# Editing a minibinder against the CRISPR-associated endoribonuclease Cas2

The surface of Cas2 covered by this binder consisted of exposed β-strands flanked by helices and loops. It offered nonpolar side chains to pack against, backbone groups available for hydrogen bonding, and a rim of charged residues. The binder was a helical protein of 93 residues. All structures and binding outcomes described here were computed, and none was measured.

Target sequence: MRMIIFFDLPMTNANERKTYATFRKRLTQEGFVMMQQSVYTKLVLNSTNEKSTHDRIKKIIPENGIVQLLTVTENQFASMEYLAGKYDELSIQNTDRTVIL

Starting binder sequence: MSKLEKLEKAFSKAVEAKREGKYDKEFIKKEARIFFSVLAGYGGPSPKLMYETFKENGEVFLEIAKKADPKLYEELKKELEEALEKYKKKYLN

In silico complex, binder last:
């Protein structure tokens, strides 16, 4: 299972920017990795891990902004289509000359 | 397995091990090296933010390594710095 968090937090003043940075760090501490700006994902090992992660995330939600959580199956996540852009398309084959080895 | 899946799997295992107080040398050595090798080539539209996030992820691996084996900690610290430098040269120039 994958937990996907989407967020859009206000960033109009120093306190709001600090809240944004703090929330990102707390997501990292919960085992989330950044997929793209304001979109974080976590591979959950079982339903117990999902539930405890969910409960901990609810305690760290900022007061203002939008925070969304979507839990998907591995098959659903693997079905994600890149309609534009592609991470690591310019990967090892394009930037590493190991082909000659 | 995609690069994102490798990052997620390695990091999720490390965070759960830290939460459980499990400081196994061989475990953290394996998972840290998977994460560090993959992060160096994992670009995206927000490379500066991704760099800072990878640095934060790496600190979790180092915390576990320090408690498990100080010699491993020093090895992994250098490996993390190398991986982040490769990322920086590739994506932040």
């Amino acid at each position: 299972m994958r937990m996907i968090i989407f967020f859009d937090l206000p960033m109009t003043n120093a306190n709001e920017r600090k809240t944004y940075a703090t929330f990102r760090k707390r997501l990292t501490q919960e085992g989330f990795v950044m997929m793209q700006q304001s979109v974080y994902t976590k591979l959950v090992l079982n339903s117990t891990n999902e539930k405890s992660t969910h409960d901990r995330i609810k305690k760290i939600i900022p007061e203002n902004g939008i925070v969304q959580l979507l839990t998907v199956t591995e098959n659903q996540f693997a079905s994600m289509e890149y309609l534009a852009g592609k991470y690591d398309e310019l990967s090892i084959q394009n930037t590493d000359r190991t082909v000659i080895l | 397995m995609s690069k994102l899946e490798k990052l997620e799997k390695a990091f999720s295992k490390a965070v759960e091990a830290k939460r459980e107080g499990k400081y196994d040398k061989e475990f953290i050595k394996k998972e840290a090296r998977i994460f560090f090798s993959v992060l160096a080539g994992y670009g995206g539209p927000s490379p500066k933010l991704m760099y800072e996030t990878f640095k934060e992820n790496g600190e979790v691996f180092l915390e576990i390594a320090k408690k498990a084996d100080p010699k491993l900690y020093e090895e992994l610290k250098k490996e993390l710095e190398e991986a982040l430098e490769k990322y920086k040269k590739k994506y932040l120039n």

At the start, binder helix 1 lay across target G31, V33, T41 and L43, while helix 3 met target R24 and M34. Each design was made from the best one so far, called the template, and compared with it.

## M50L+T53Y

The model suggested that M50L+T53Y left affinity for the target lower than before. In the template, binder M50 and T53 both rested against target M34, and T53 hydrogen-bonded to target R24. Tyrosine may have been awkward in the space used by a small polar residue, but the design could not be placed reliably enough to tell. The starting design remained the template.

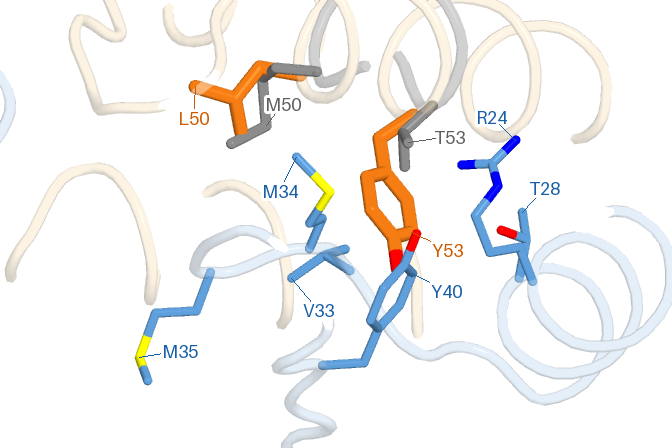
M50L+T53Y is laid onto the template's pose near target R24, M34 and Y40, with old side chains gray, new ones orange and target residues blue. Throughout, dashed lines are the polar contacts of just the one model drawn; some don't hold up in repeat predictions, and the text doesn't count them.

## E5R+M50R

Binding was evaluated for E5R+M50R, which greatly helped predicted binding. In helix 1, binder E5 had formed a salt bridge with target R2 while lying near the like charge of target E74. Arginine reversed this arrangement, pairing with E74 despite the nearby R2, and also leaned on target L43. In helix 3, binder R50 preserved the packing against target M34 and added hydrogen bonds to the backbone of M34 and M35.

Arginine's long stem and hydrogen-bonding tip plausibly suited both sites. However, the binder also shifted, and its E8 lost a hydrogen bond to target T41, so the gain could not be traced to a particular contact. Both edits entered the template.

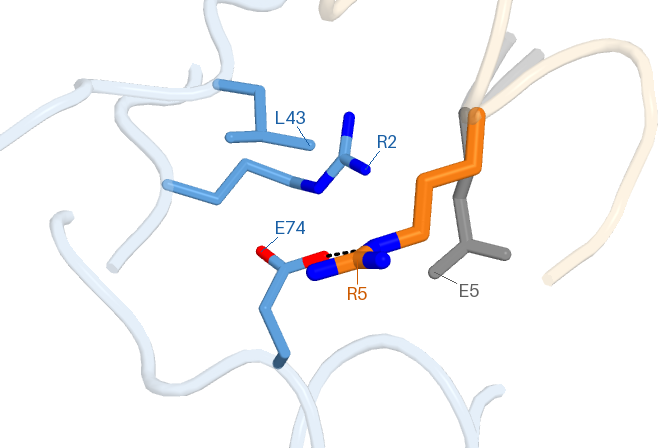
E5R is shown with target R2, L43 and E74.

## V15I+R50V

The V15I+R50V edits severely compromised predicted affinity, and no dependable complex emerged. Binder V15 had fitted against target E30 and G31, where a larger residue may have lacked room. Valine at binder position 50 could not reproduce arginine's side-chain hydrogen bonds to the target backbone. Neither edit was kept.

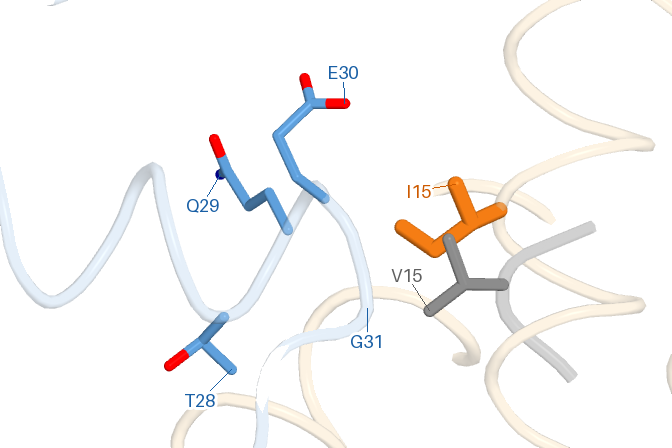
V15I is shown beside target T28, Q29, E30 and G31.

## N57A+K90R

With N57A+K90R in place, the binder was predicted to bind more tightly. In helix 3, binder N57 had grazed target T28, F32 and V33, whereas alanine only brushed T28. In helix 4, binder K90 had lacked a steady partner, and arginine just reached target L90. These faint contacts did not explain the gain, particularly as binder E16 lost its salt bridge to target K42. The design became the template.

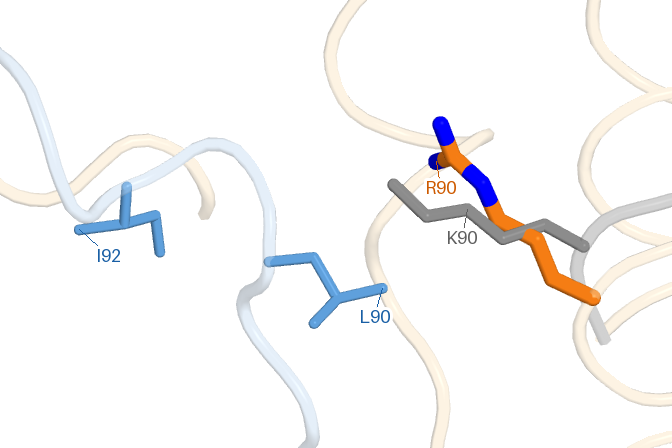
K90R is shown with target L90 and I92.

## R33Y+E56W

The model suggested that R33Y+E56W left affinity far lower than before. Binder R33, in helix 2, had made no lasting contact, but E56 had formed a salt bridge with target R24 and lain against target K25. Placing a bulky, neutral ring beside these basic residues seemed the likelier problem, although the design's position on the target was unresolved. The template was unchanged.

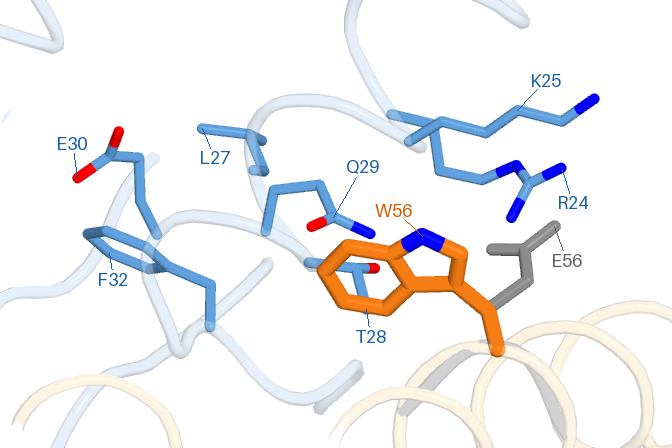
E56W is laid onto the template's pose near target R24, K25 and T28.

## Y42H+L49A+R50K+E56R

When evaluated, Y42H+L49A+R50K+E56R badly hurt predicted binding and gave no reliable placement. Binder Y42, in a loop, had touched target Y87, and binder L49 had covered target R24 and M34. Both replacements offered less surface. Lysine kept the charge of binder R50 without its broad hydrogen-bonding group, while E56R put a positive charge where target R24 had found a negative partner. Any of these could have contributed, and all were discarded.

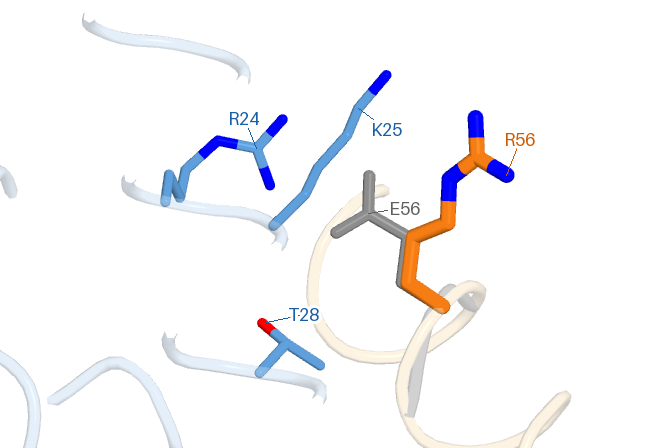
E56R is overlaid on the template's pose beside target R24, K25 and T28.

## L49N+T53Q

The L49N+T53Q edits sharply reduced computed affinity. Binder L49 and T53, a turn apart in helix 3, had both packed against target R24 and M34, with T53 also reaching target Y40. These amides may have covered the methionine poorly, but no trustworthy complex was available to confirm it. The template stood.

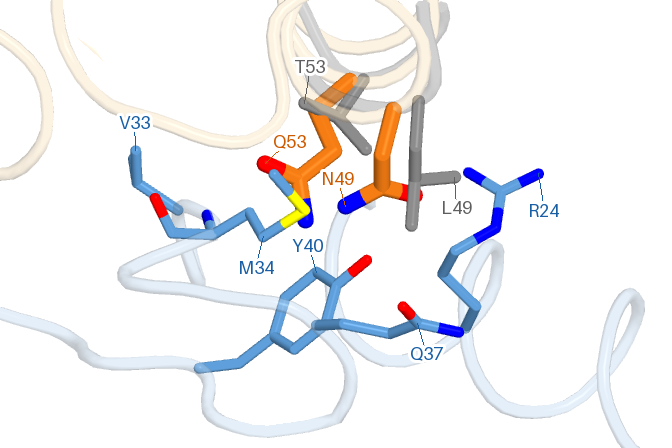
L49N+T53Q is laid onto the template's pose near target R24, M34, Q37 and Y40.

## K3A+F11E+V38L+E56V

Carrying K3A+F11E+V38L+E56V, the binder was expected to bind far more loosely, and its orientation was uncertain. Binder K3 had only skimmed target N94, and binder V38 had no stable contact. Binder F11, however, had lain over target T28, G31 and V33, an uncharged patch where burying glutamate would probably be costly. E56V also removed the acid that paired with target R24. None of the edits was retained.

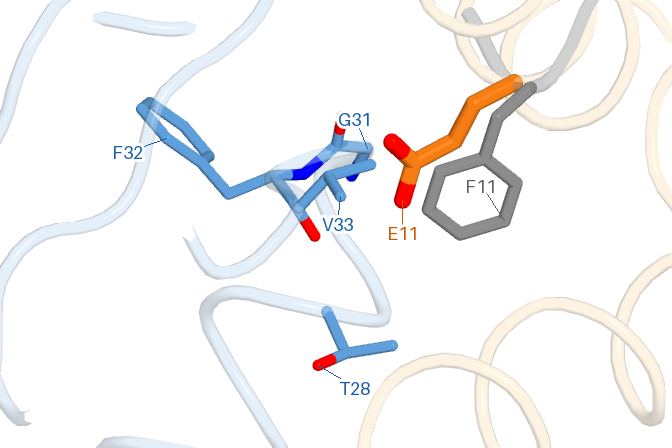
F11E is overlaid on the template's pose at target T28, G31, F32 and V33.

## K18R+P45Y+T53N+E56D

The model suggested that K18R+P45Y+T53N+E56D left affinity higher than before. Where binder T53 had simply packed, asparagine hydrogen-bonded to target T28 and the backbone of F32 and M34, while resting on V33 and M34. Its amide, both donor and acceptor, appeared well matched to an exposed strand. Binder R18 kept lysine's hydrogen bond to target Q29 and also engaged that residue's backbone.

The shorter binder D56 lay against target K25 and T28, and binder E52 took over the salt bridge to target R24. In the binder loop, P45Y exchanged packing on target Y87 for glancing contacts with M34, G85 and K86. The contributions could not be separated, and all four edits joined the template.

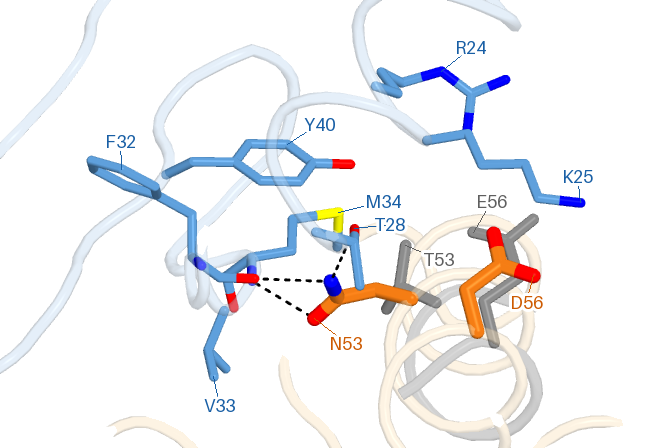
T53N and E56D are shown with target R24, K25, T28, F32 and M34.

## E8K+D56Q

Binding was evaluated for E8K+D56Q, which greatly hurt it in the prediction and left no well-defined complex. Binder E8 had formed a salt bridge with target R2, so lysine probably turned attraction into repulsion. D56Q meanwhile removed a negative charge beside target K25. The pair was dropped.

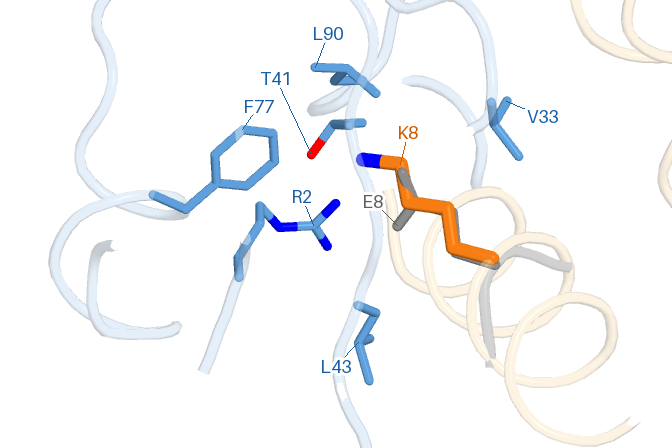
E8K is laid onto the template's pose near target R2, V33, T41 and L43.

## R5V+K9A+R19I+Y45E

The R5V+K9A+R19I+Y45E edits strongly compromised modelled affinity. Valine at binder position 5 gave up the salt bridge to target E74 and only grazed R2 and L43. The other edited residues had touched the target lightly, and their replacements did so faintly or not at all. The binder shifted, and its N53 lost the hydrogen bond to the target F32 backbone. The lost polar contacts offered a plausible explanation, and the template was retained.

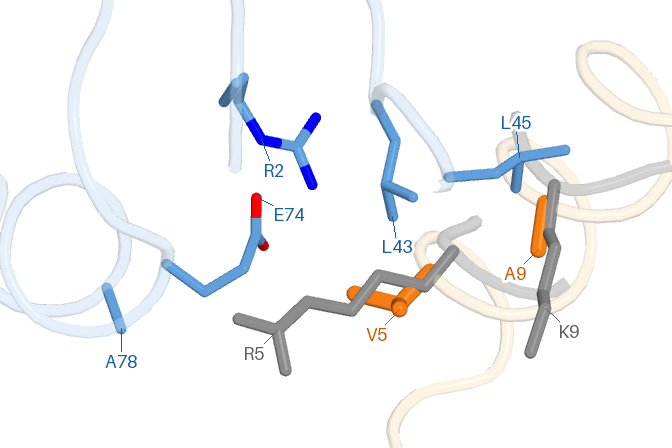
R5V and K9A are shown with target R2, L43, L45 and E74.

## K9R+R90Y

Once K9R+R90Y was introduced, the binder was predicted to bind more loosely. Binder position 9 stayed in marginal contact with target L45, and binder Y90 brushed target R97 where arginine had lacked a partner. The binder moved, bringing its Y91 against target L90 and drawing its D56 off target K25. These changes gave no clear reason for the decline, and the edits were set aside.

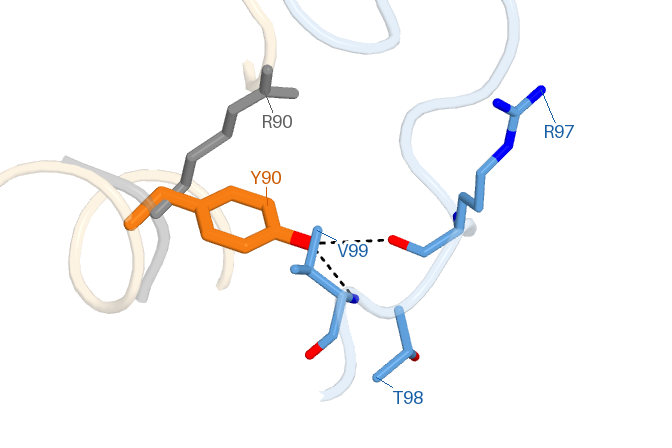
R90Y is shown near target R97, T98 and V99.

## R18M+R90K

The model suggested that R18M+R90K left affinity much lower. Methionine at binder position 18 lost the hydrogen bonds to target Q29, whereas binder position 90 had no steady contact before or after. Hydrogen bonds from binder S46 and N53 to target Q37 and F32, respectively, also disappeared. New salt bridges from binder E16 and R19 apparently did not compensate. The result pointed to a role for R18 without isolating it, and the template stayed.

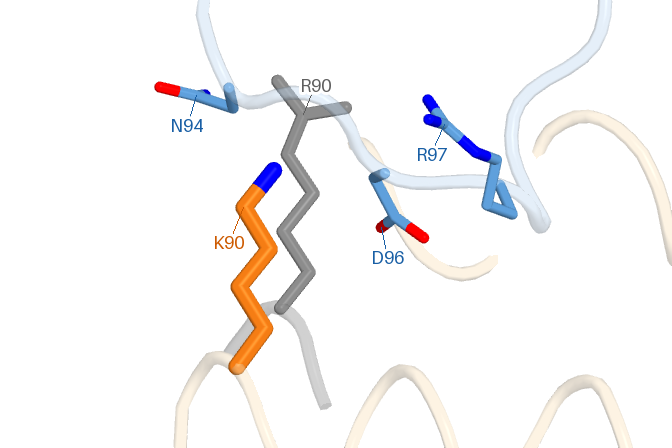
R90K is shown near target N94, D96 and R97.

## E8L+K13E

On evaluation, E8L+K13E hurt predicted binding. Binder L8 found nonpolar contact with target V33 and T41 but surrendered the salt bridge to target R2. Binder position 13 lay against target L45 with either charge. Elsewhere, binder D56 gained a salt bridge to target K25, while binder N53 lost its bond to the target F32 backbone. The new packing seemed not to repay the polar losses, and neither edit was carried forward.

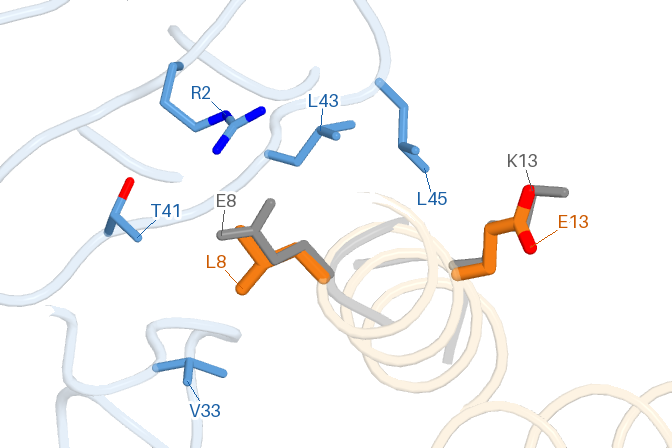
E8L+K13E is shown with target R2, V33, T41 and L45.

## E8K+N53D

The E8K+N53D edits severely compromised expected affinity, leaving the bound arrangement undetermined. Lysine again replaced the acidic partner of target R2. At binder position 53, aspartate preserved asparagine's shape but lacked its hydrogen-bond donor, and would probably sit poorly beside the target's backbone carbonyls. The template did not change.

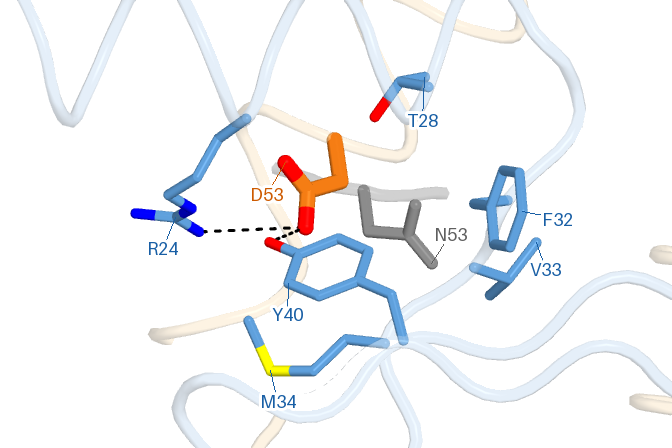
N53D is shown with target T28, F32, V33 and M34.

## K3L+L4R+V15F+R90H

With K3L+L4R+V15F+R90H, the binder was modelled as binding far more loosely, with no credible docked position. Of the binder residues replaced, only V15 had made steady contact, against target E30 and G31. Crowding by phenylalanine would agree with the earlier design containing V15I, although neither enlargement was tested alone. These edits were discarded.

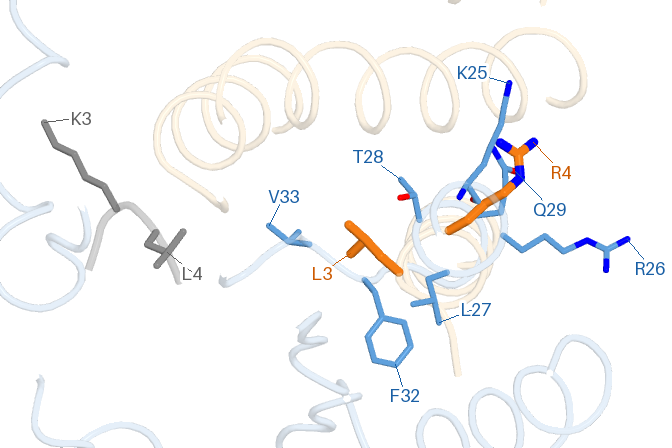
K3L and L4R are laid onto the template's pose, with target K25, T28, F32 and V33 drawn.

## N53Y+D56N

The model suggested that N53Y+D56N left affinity lower than before. Binder Y53 was accommodated, spreading over target T28, F32, V33, M34 and Y40 and still bonding to the F32 backbone, but the hydrogen bonds to T28 and M34 were gone. Binder N56 kept contact only with target K25, and binder F11 lost its packing on target V33. Broader coverage seemed a poor exchange for asparagine's bonds, though the lost charge may also have mattered. The template was kept.

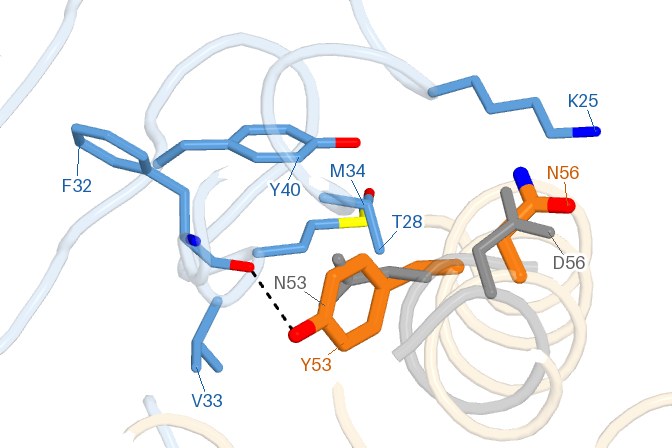
N53Y+D56N is shown with target K25, T28, F32, M34 and Y40.

## S12E+D56Q

Binding was computed for S12E+D56Q, which hurt it greatly and yielded no settled complex. Binder S12 had hydrogen-bonded to the backbone of target L43 and nestled against L45, a close approach that probably disfavored a long, charged side chain. Because D56Q again removed the acid near target K25, the cause remained ambiguous. Neither edit was adopted.

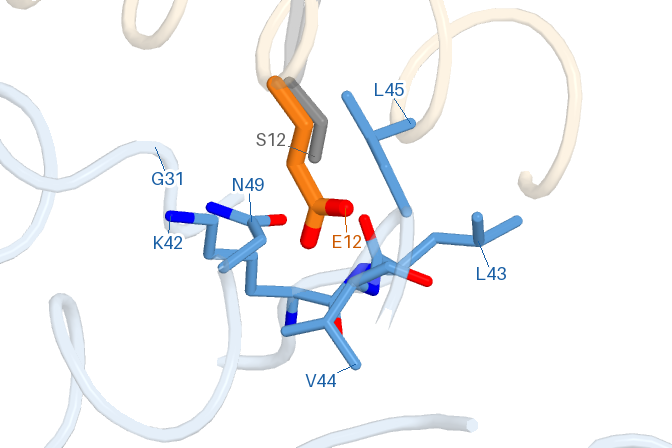
S12E is overlaid on the template's pose near target K42, L43 and L45.

## F11T+S12D

The F11T+S12D edits heavily compromised predicted affinity. Threonine at binder position 11 still met target G31 but no longer covered T28 or V33. Binder D12 traded serine's bond to the target L43 backbone for a salt bridge with K42. Along helix 1, binder L4 gained packing, while K13, V15 and E16 each lost contact with a target neighbor. The new interactions apparently could not replace the ring and hydroxyl, and the template remained.

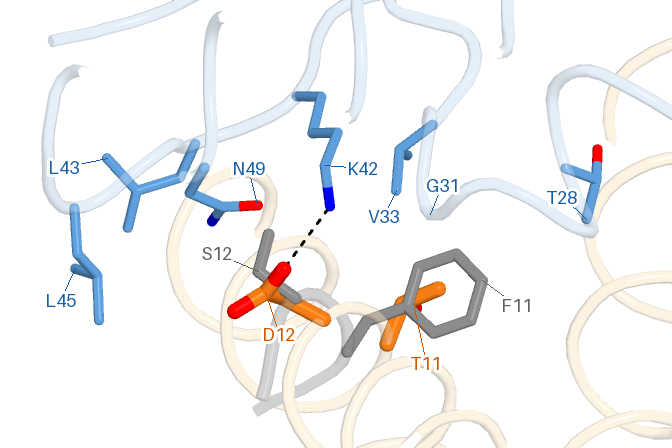
F11T+S12D is shown with target T28, G31, V33, K42 and L43.

## What this surface asked of a binder

The best design overall came from the K18R+P45Y+T53N+E56D step and also carried E5R+M50R and N57A+K90R. Its predicted binding was far better than that of the starting design, and its interface was modelled with confidence.

Final binder sequence: MSKLRKLEKAFSKAVEARREGKYDKEFIKKEARIFFSVLAGYGGYSPKLRYENFKDAGEVFLEIAKKADPKLYEELKKELEEALEKYKKRYLN

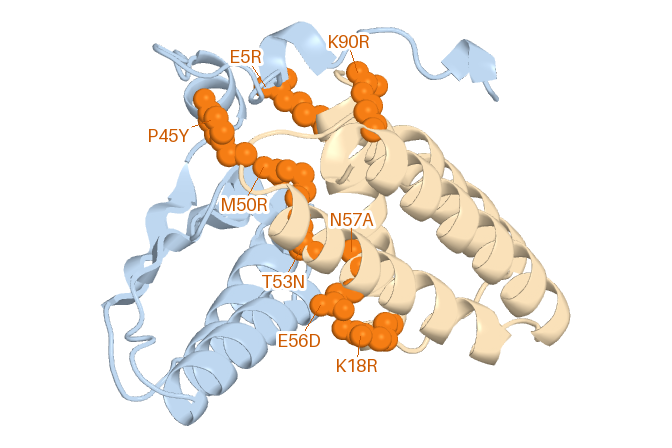
The whole final complex is shown with the target pale blue, the binder pale orange and side chains that differ from the start as orange spheres.

Because edits always came in groups, preferences at single positions were inferences. Along binder helix 1, the predictions favored an aromatic ring at position 11 over target T28, G31 and V33, a small hydrogen-bond donor at 12 for the target L43 backbone, and a compact nonpolar residue at 15. Around these, they favored binder R5, E8 and R18, facing target E74, R2 and Q29, respectively.

Along helix 3, the predictions favored covering target M34 while hydrogen-bonding to the backbone of its strand, using leucine at binder position 49, arginine at 50 and asparagine at 53. Acids at binder positions 52 and 56 complemented target R24 and K25. The predictions argued against enlarging binder position 15, shrinking or charging 11, placing an acid at 12 or 53, and removing the acid at 8 or 56. Extra packing or a new salt bridge did not improve predicted binding in designs that gave up hydrogen bonds to the target backbone.